Side-chain swaps in an antibody Fv directed at a Holliday junction resolvase

The target was a Holliday junction resolvase from the TACK group of archaea, or possibly one domain of it, and the binder was an antibody Fv.

Target sequence: MSRGYVRGRYAEERLVAKLLTAGWIACRTPMSGGAAQVDVEAIKPSERRLALIEVKSTLKSSITIPVDSLEKMRARFESWYKHMMRDDWRVEYVLAVLWRVKGGRGFWTLKDIRGYVEQAKPLTARRDDKEWTWRP

Starting design: VH: EVTLKESGPALVKPTQTLTLTCTFSGFSLSTSSVSLGWIRQPPGKALEWLANIYYDDFKAYNPSLKNRLTISKDTSKNQVVLTMTNMDPVDTATYYCARWYFFAFDVWGQGTMVTVSS VL: DIQMTQSPSSLSASVGDRVTITCLASEDIKKYLAWYQQKPGKAPKLLIYAADDLESGVPSRFSGSGSGTDYTLTISSLQPEDFATYYCQQHRRTPLTFGGGTKVEIK

Co-folded model of the target and the binder:
Amino acid sequence: MSRGYVRGRYAEERLVAKLLTAGWIACRTPMSGGAAQVDVEAIKPSERRLALIEVKSTLKSSITIPVDSLEKMRARFESWYKHMMRDDWRVEYVLAVLWRVKGGRGFWTLKDIRGYVEQAKPLTARRDDKEWTWRP
Amino acid sequence: EVTLKESGPALVKPTQTLTLTCTFSGFSLSTSSVSLGWIRQPPGKALEWLANIYYDDFKAYNPSLKNRLTISKDTSKNQVVLTMTNMDPVDTATYYCARWYFFAFDVWGQGTMVTVSS
Amino acid sequence: DIQMTQSPSSLSASVGDRVTITCLASEDIKKYLAWYQQKPGKAPKLLIYAADDLESGVPSRFSGSGSGTDYTLTISSLQPEDFATYYCQQHRRTPLTFGGGTKVEIK
Repeated sequence: MSRGYVRGRYAEERLVAKLLTAGWIACRTPMSGGAAQVDVEAIKPSERRLALIEVKSTLKSSITIPVDSLEKMRARFESWYKHMMRDDWRVEYVLAVLWRVKGGRGFWTLKDIRGYVEQAKPLTARRDDKEWTWRP
Repeated sequence: EVTLKESGPALVKPTQTLTLTCTFSGFSLSTSSVSLGWIRQPPGKALEWLANIYYDDFKAYNPSLKNRLTISKDTSKNQVVLTMTNMDPVDTATYYCARWYFFAFDVWGQGTMVTVSS
Repeated sequence: DIQMTQSPSSLSASVGDRVTITCLASEDIKKYLAWYQQKPGKAPKLLIYAADDLESGVPSRFSGSGSGTDYTLTISSLQPEDFATYYCQQHRRTPLTFGGGTKVEIK
């Protein structure tokens, strides 16, 4: 198991734990083959919310999310959940970045990226953009 | 119960700037479920997408018109505003605002006719 | 930009006829397609979303099908109130683009 895979899995597990504490039912998706996939799926039934979450972990000051990754998020919604959303459920596309620091715990940013997903525009997330535009 | 209504001038002279306002009710643009768009239709012709705006101020523009279009919102007034510069007679059209809900424009305003002539 | 080519541009049909309207996309749009009906002097109205899902309140005589680049709107038994122009629209890629429209006239 590569170090990159282990770090990716660790970030996803940390996010799931935070979401569970915030009242979500959340899990890592088990596979990324064939069909559209996101890293974490979560629902908050009390608020009728579905979150489709791409998770990144980096030591860099920025990370670019390519259109192909956004397209997979959109396809996940289209393939599996579209009928749920006709009943006043909200579907939220989320980018979660763990900004790692050497020898430290790092910090998260959580961003709503619906516009980027729906308009097929790549985005660059930056470490100094500390504002969360998505609230769990 | 969801409604959208366009307002603005019916007549604009060439080179002037058009400002259109969409006033909506029955939903909030302060959530991530919807966005608001502008679409135009020249008389007897096809629909042309202009721009969308999201709750978080993310904006998308038709690239063919990007340098002429500005979209903005005032969520406290339930309004979205489209500004289009340097109007030309070819821009004569009915202008619609519409709500985007995941897959389509599911609710449309009645439209406002804008004629560009000297 | 993804171009949407609709055919035919117009047609005439009798009440009760089966009507088929075609949209061809210049590249795969992965069912990111909607169909709208527009009556004279009115705003467009959503009929079909996601290529084949019927919008609430739309009569069941309307149906959508297709995948890839080829999409079809079918009216199984044309009614007098179906006199309108029909547009397809893709949302796989910005800019969002519409077909040229198909005008359906009732004989």

The site was largely helical. One stretch presented Glu71, Arg74, Phe77, Glu78, Lys82 and Met85, and another presented Arg114, Gly115, Tyr116, Glu118 and Gln119. Strands contributed Arg90, Val91 and Asp112, while loops supplied Trp89, Lys121 and Trp132.

Binder residues are marked heavy or light, and all others belong to the target. Numbering runs sequentially along each chain rather than following an antibody scheme. Each variant was made from, and compared with, the best design so far, termed the incumbent. No experimental measurements were used; all structures and binding effects were computational predictions.

1. Heavy Y101V was flagged in the predictions as probably binding far more loosely than the starting design. Heavy Tyr101, in CDR-H3, had only grazed Met85 and Trp89, yet with valine the Fv could not be placed reliably on the target. Such marginal contacts did not explain the loss, though the aromatic ring may have helped to shape the loop.

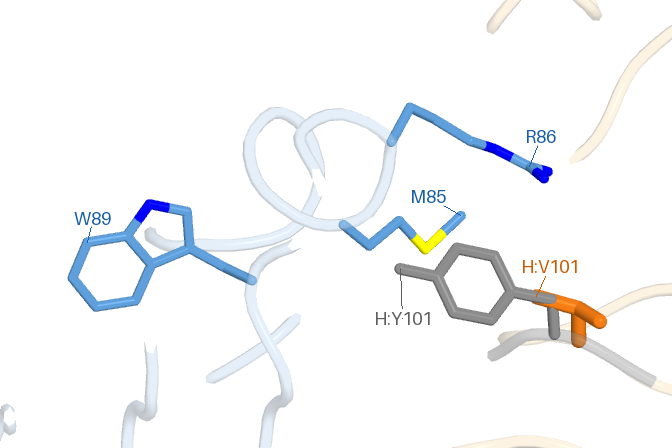
Heavy Y101V is shown with the old side chain in gray, the new one in orange, and target Met85, Arg86 and Trp89 in blue. Each close-up shows one of several predicted models, with close polar atoms joined by dashes; the text follows the consensus of the predictions, so the two can differ.

2. Heavy T31W with heavy D56Y probably made no difference to modelled binding. Heavy Trp31 brushed Arg90, as the threonine had. Heavy Tyr56 replaced a negative charge close to Asp112 with a ring resting against Asp112 and Thr133, but heavy Tyr55 lost its hydrogen bond to Asp112. Gains and losses may have cancelled, and neither swap was kept.

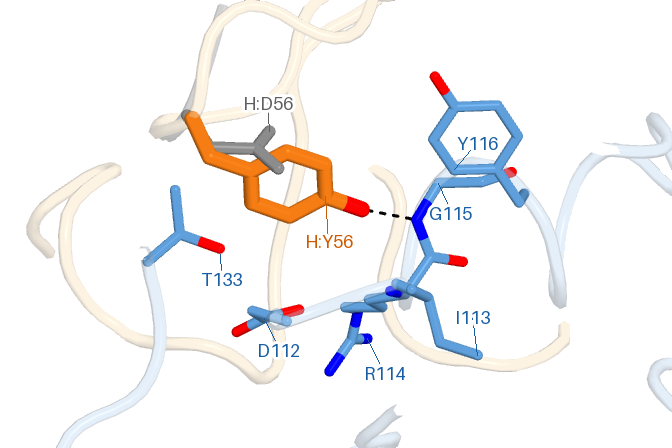
Heavy D56Y is shown beside target Asp112, Arg114, Tyr116 and Thr133.

3. Binding was examined for heavy Y55N with heavy F102E, and the predicted result was a large loss relative to the incumbent. Heavy Tyr55 had hydrogen-bonded to Asp112, and heavy Phe102 had lain against Phe77, Val91 and Arg114. No dependable complex emerged. Burying a carboxylate beside Phe77 and Val91 was plausibly costly, although the swaps were not tested apart.

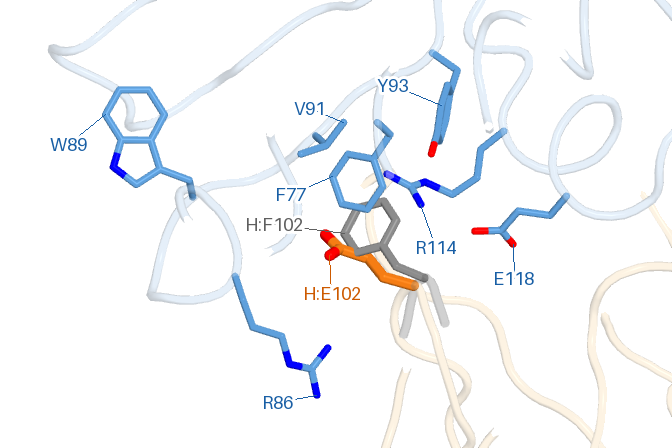
Heavy F102E is shown among target Phe77, Val91, Arg114 and Glu118.

4. Heavy W100E with light R93Y was flagged as probably much looser than the incumbent in computed binding. Heavy Trp100 had donated a hydrogen bond to Glu118, and light Arg93 had formed a salt bridge with Glu71. The variant's placement was uncertain, but neither new side chain could reproduce the old interaction, and heavy Glu100 might have repelled Glu118.

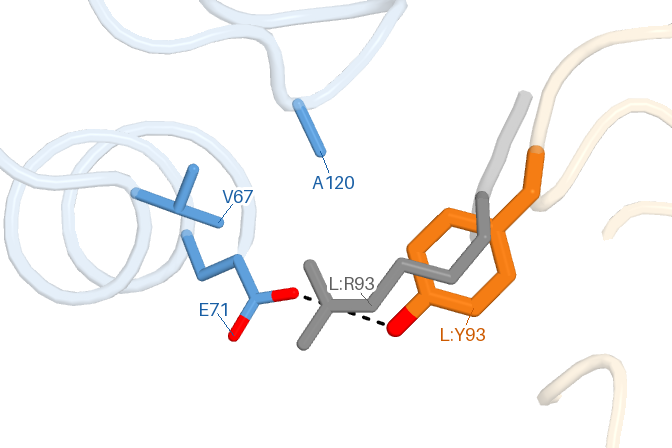
Light R93Y is shown with target Val67, Glu71 and Ala120.

5. Heavy F102I with light T94D was predicted to impair binding severely. Isoleucine remained hydrophobic but lacked the flat ring that had met Phe77 and Val91. Aspartate introduced a charge where light Thr94 had hydrogen-bonded to the side chain and backbone of Gln119. Either swap could have been responsible, and there was no trustworthy structure to inspect.

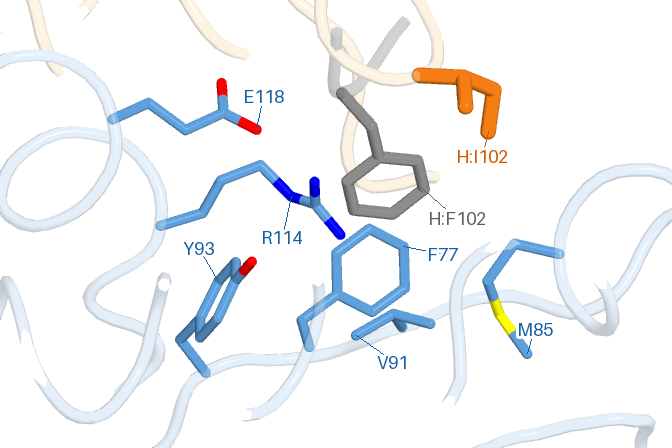
Heavy F102I is overlaid on the earlier design's pose, near target Phe77, Met85 and Val91.

6. For heavy F58Y with heavy A60K, the computed result was a large loss of binding. In CDR-H2, heavy Phe58 had covered Gly115, Tyr116, Gln119 and Lys121, while heavy Ala60 had sat against Gln119. The new contacts could not be established. The added hydroxyl, the much longer lysine or both may have crowded this surface.

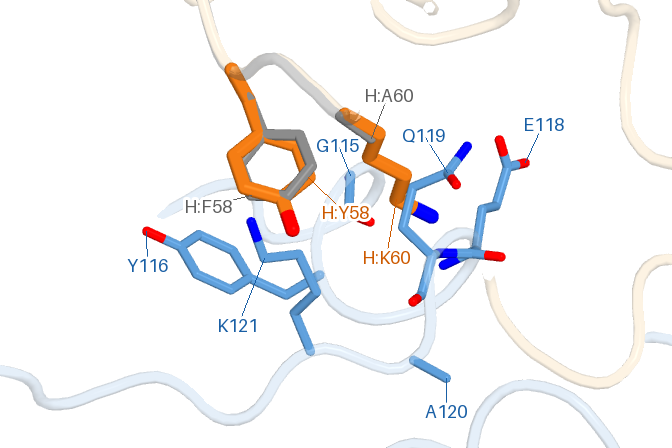
Heavy F58Y and heavy A60K are overlaid on the earlier design's pose, beside target Gly115, Tyr116, Gln119 and Lys121.

7. Light D53W was flagged as a far looser predicted binder than the incumbent. Light Asp53, in CDR-L2, had formed a salt bridge with Lys82, and the variant had no well-defined position on the target. The lysine apparently suited a small acidic partner better than a bulky neutral ring.

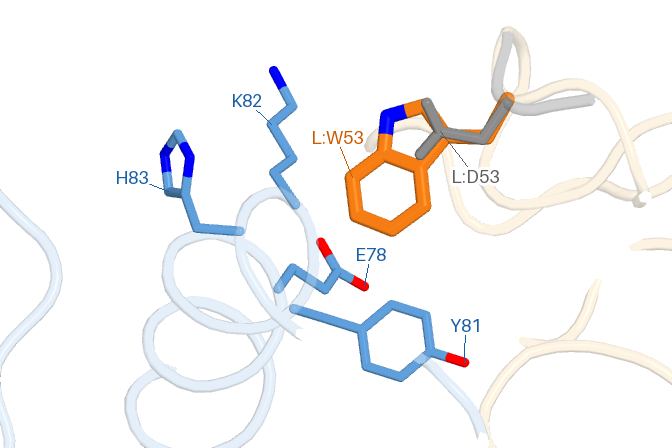
Light D53W is shown with target Glu78, Tyr81, Lys82 and His83.

8. Heavy F58D was expected to impair binding greatly. It replaced the ring lying over Gly115 and Tyr116 with a short, charged side chain, and no reliable binding geometry remained. Because this swap was made alone, it pointed more directly to a need for broad nonpolar contact there.

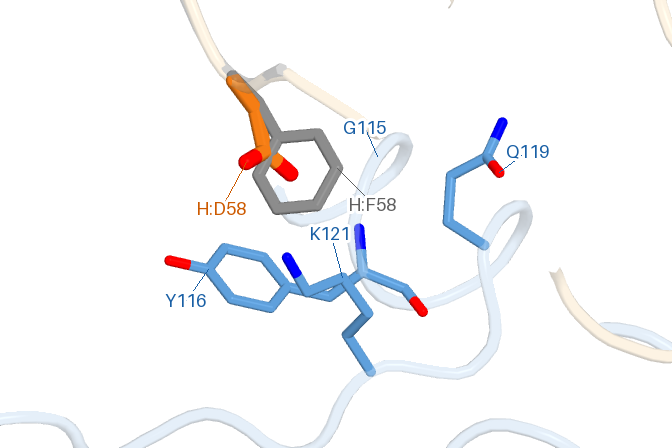
Heavy F58D is overlaid on the earlier design's pose, with target Gly115, Tyr116, Gln119 and Lys121.

9. Binding was examined for heavy S33N with heavy D56N, and the predicted result was a large gain over the incumbent. Heavy Ser33, in CDR-H1, had scarcely reached Arg90 and Arg114, whereas asparagine hydrogen-bonded to Arg114 and to the backbone of Trp89 and Val91. Heavy Asn56 removed the like charge beside Asp112, bonded to that residue's backbone and leaned on Trp132. Added hydrogen bonding and relief of repulsion may both have contributed. The pair was carried forward in the new incumbent.

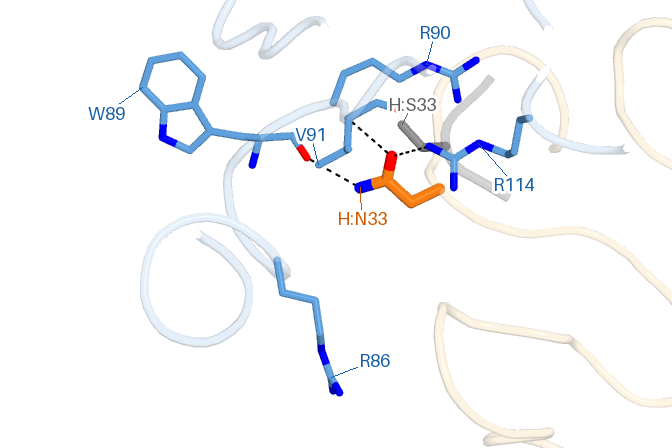
Heavy S33N is shown with target Trp89, Arg90, Val91 and Arg114.

10. Heavy D106T with light R92Y was flagged as probably indistinguishable from the incumbent in modelled binding. Heavy position 106 made no consistent target contact with either side chain. Light Tyr92 exchanged the arginine's salt bridge with Glu71 for packing against it, while its backbone still bonded to Arg74. That salt bridge therefore seemed replaceable, but neither swap was retained.

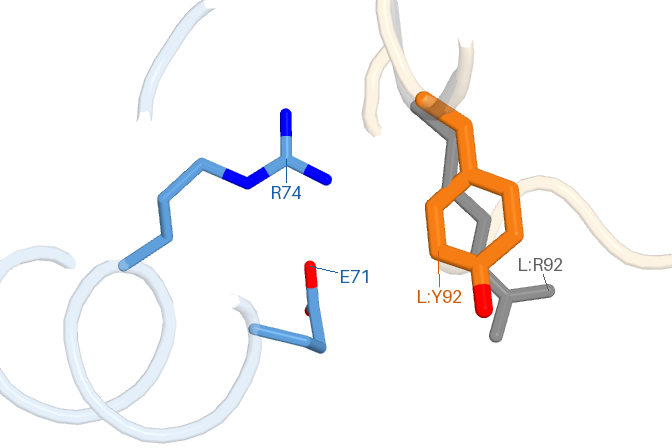
Light R92Y is shown beside target Glu71 and Arg74.

11. Heavy F58E with light T94S was predicted to weaken binding sharply. Heavy Glu58 still touched Gly115, Tyr116 and Trp132 and added hydrogen bonds to the target backbone, but lost the ring's contact with Gln119. Light Ser94 stayed bonded to Gln119. Elsewhere, the side-chain bond from heavy Asn33 to Arg114 gave way to a backbone one, and heavy Tyr54 lost its bond to Glu118. The new polar contacts perhaps failed to repay the cost of burying a charge.

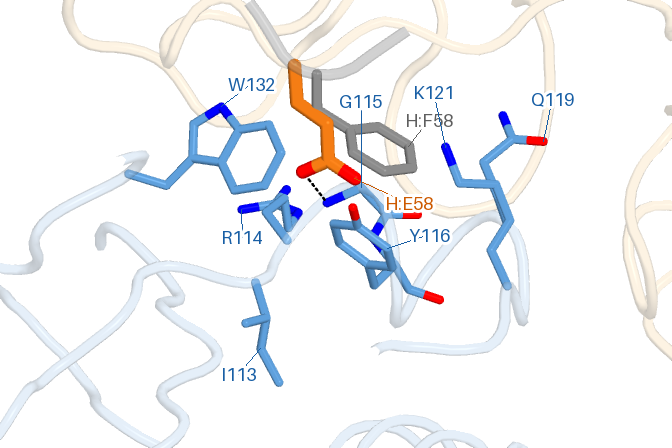
Heavy F58E is shown among target Gly115, Tyr116, Gln119 and Trp132.

12. For heavy Y54D, the computed result was a loss of binding relative to the incumbent. Heavy Tyr54 had stretched across Arg114, Gly115, Glu118 and Gln119, hydrogen-bonding to Glu118 and Gln119. Aspartate merely skimmed Gly115. It was presumably too short to span this part of the helix, and its charge was a poor match for Glu118.

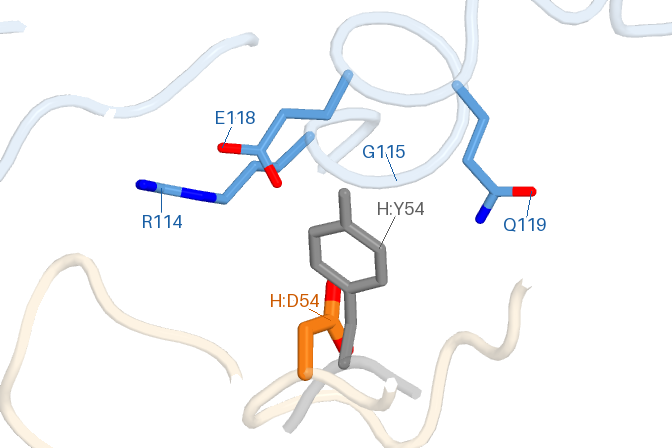
Heavy Y54D is shown with target Arg114, Gly115, Glu118 and Gln119.

13. Light T94S alone was flagged as probably tighter than the incumbent in predicted binding. Serine, which lacks threonine's methyl group, gave up the side-chain bond to the backbone of Gln119 but kept the bond to its side chain and settled against it. Heavy Tyr101 also shifted from Arg86 and Asp87 to Met85. The smaller residue may have allowed a closer fit. The swap was kept, and its result implicated heavy F58E in the loss in variant 11.

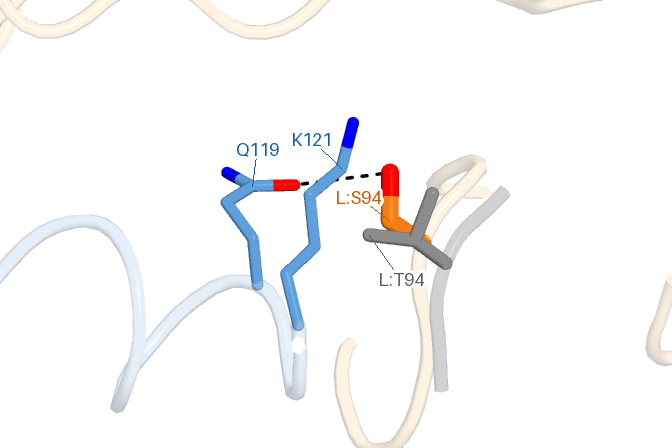
Light T94S is shown beside target Gln119 and Lys121.

14. Heavy Y101W with light L96W probably improved modelled binding. Heavy Trp101 stayed against Met85, although without the tyrosine's hydrogen bond to that residue's backbone. Light Trp96, in CDR-L3, reached Gln119, whereas leucine had made no lasting target contact. The larger rings may have filled the interface more fully, though their separate contributions were unresolved. Both entered the incumbent.

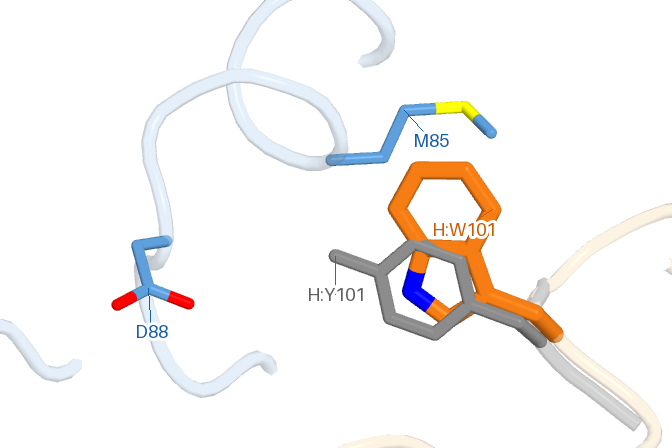
Heavy Y101W is shown with target Met85 and Asp88.

15. Binding was examined for heavy F58A with light Y32W, and the predicted result was a large loss. Heavy Ala58 retained contact with Trp132 but no longer reached Gly115 or Tyr116. Light Trp32, in CDR-L1, kept the tyrosine's contact with Arg74, and also touched Glu71 and hydrogen-bonded to Glu78. Earlier swaps at heavy position 58 made the missing phenyl ring the likelier cause, although a cost from the tryptophan could not be excluded.

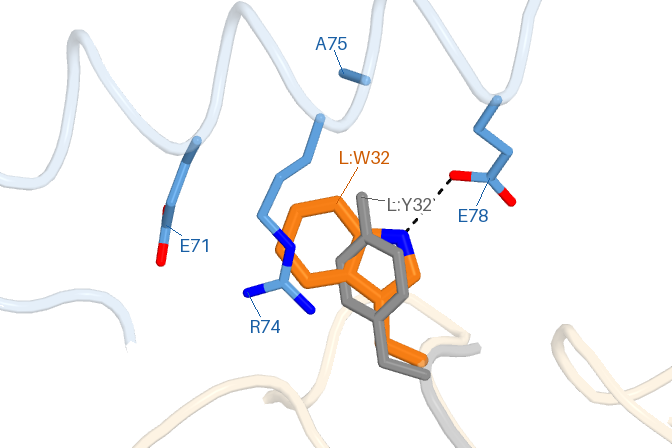
Light Y32W is shown among target Glu71, Arg74, Ala75 and Glu78.

16. Light D53T with the reversion light W96L was flagged as probably looser than the incumbent in computed binding. Light Thr53 made only glancing contact with Lys82 in place of the salt bridge, and light Leu96 fell short of Gln119. Heavy Trp101, heavy Phe102 and heavy Phe103 also lost contact with Met85. Both swaps removed plausibly useful interactions, and neither was adopted.

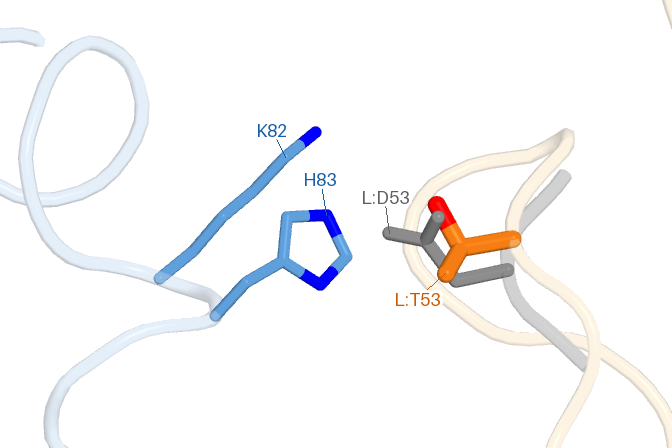
Light D53T is shown beside target Lys82 and His83.

The best design overall was variant 14, which carried heavy S33N, D56N and Y101W together with light T94S and L96W. It ranked far above the starting design in predicted binding, and its interface was modelled with confidence.

Final design: VH: EVTLKESGPALVKPTQTLTLTCTFSGFSLSTSNVSLGWIRQPPGKALEWLANIYYNDFKAYNPSLKNRLTISKDTSKNQVVLTMTNMDPVDTATYYCARWWFFAFDVWGQGTMVTVSS VL: DIQMTQSPSSLSASVGDRVTITCLASEDIKKYLAWYQQKPGKAPKLLIYAADDLESGVPSRFSGSGSGTDYTLTISSLQPEDFATYYCQQHRRSPWTFGGGTKVEIK

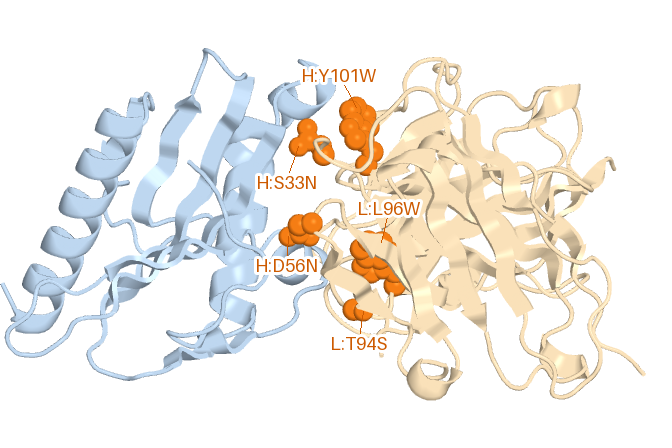
The whole final complex is shown with the target in pale blue, the binder in pale orange, and the side chains that differ from the start as orange spheres.

Taken together, the predictions favored aromatic side chains against both helical stretches. Heavy Tyr54 and heavy Phe58 covered the surface around Gly115, and single swaps supported the importance of each. Heavy Phe102 and heavy Phe103 met Phe77 and Met85, although the former was changed only in paired swaps and the latter never. A large ring, tyrosine or tryptophan, suited heavy position 101 beside Met85.

Around these rings, the predictions favored neutral hydrogen-bonding groups and complementary charge. Asparagines at heavy positions 33 and 56, assessed as a pair, engaged the target backbone at Trp89, Val91 and Asp112. Gln119 was best accommodated by a small serine at light position 94, joined in the best design by light Trp96. Lys82 appeared to prefer the acidic light Asp53, and Glu71 was paired with light Arg93 and the seemingly replaceable light Arg92.

The clearest changes to avoid were acids at heavy positions 54 and 58, valine at heavy position 101 and tryptophan at light position 53. Paired swaps also cautioned against acids at heavy positions 100 and 102 or light position 94, and against a long side chain at heavy position 60. Every variant that replaced heavy Phe58 was predicted to bind far more weakly, even when it formed new hydrogen bonds.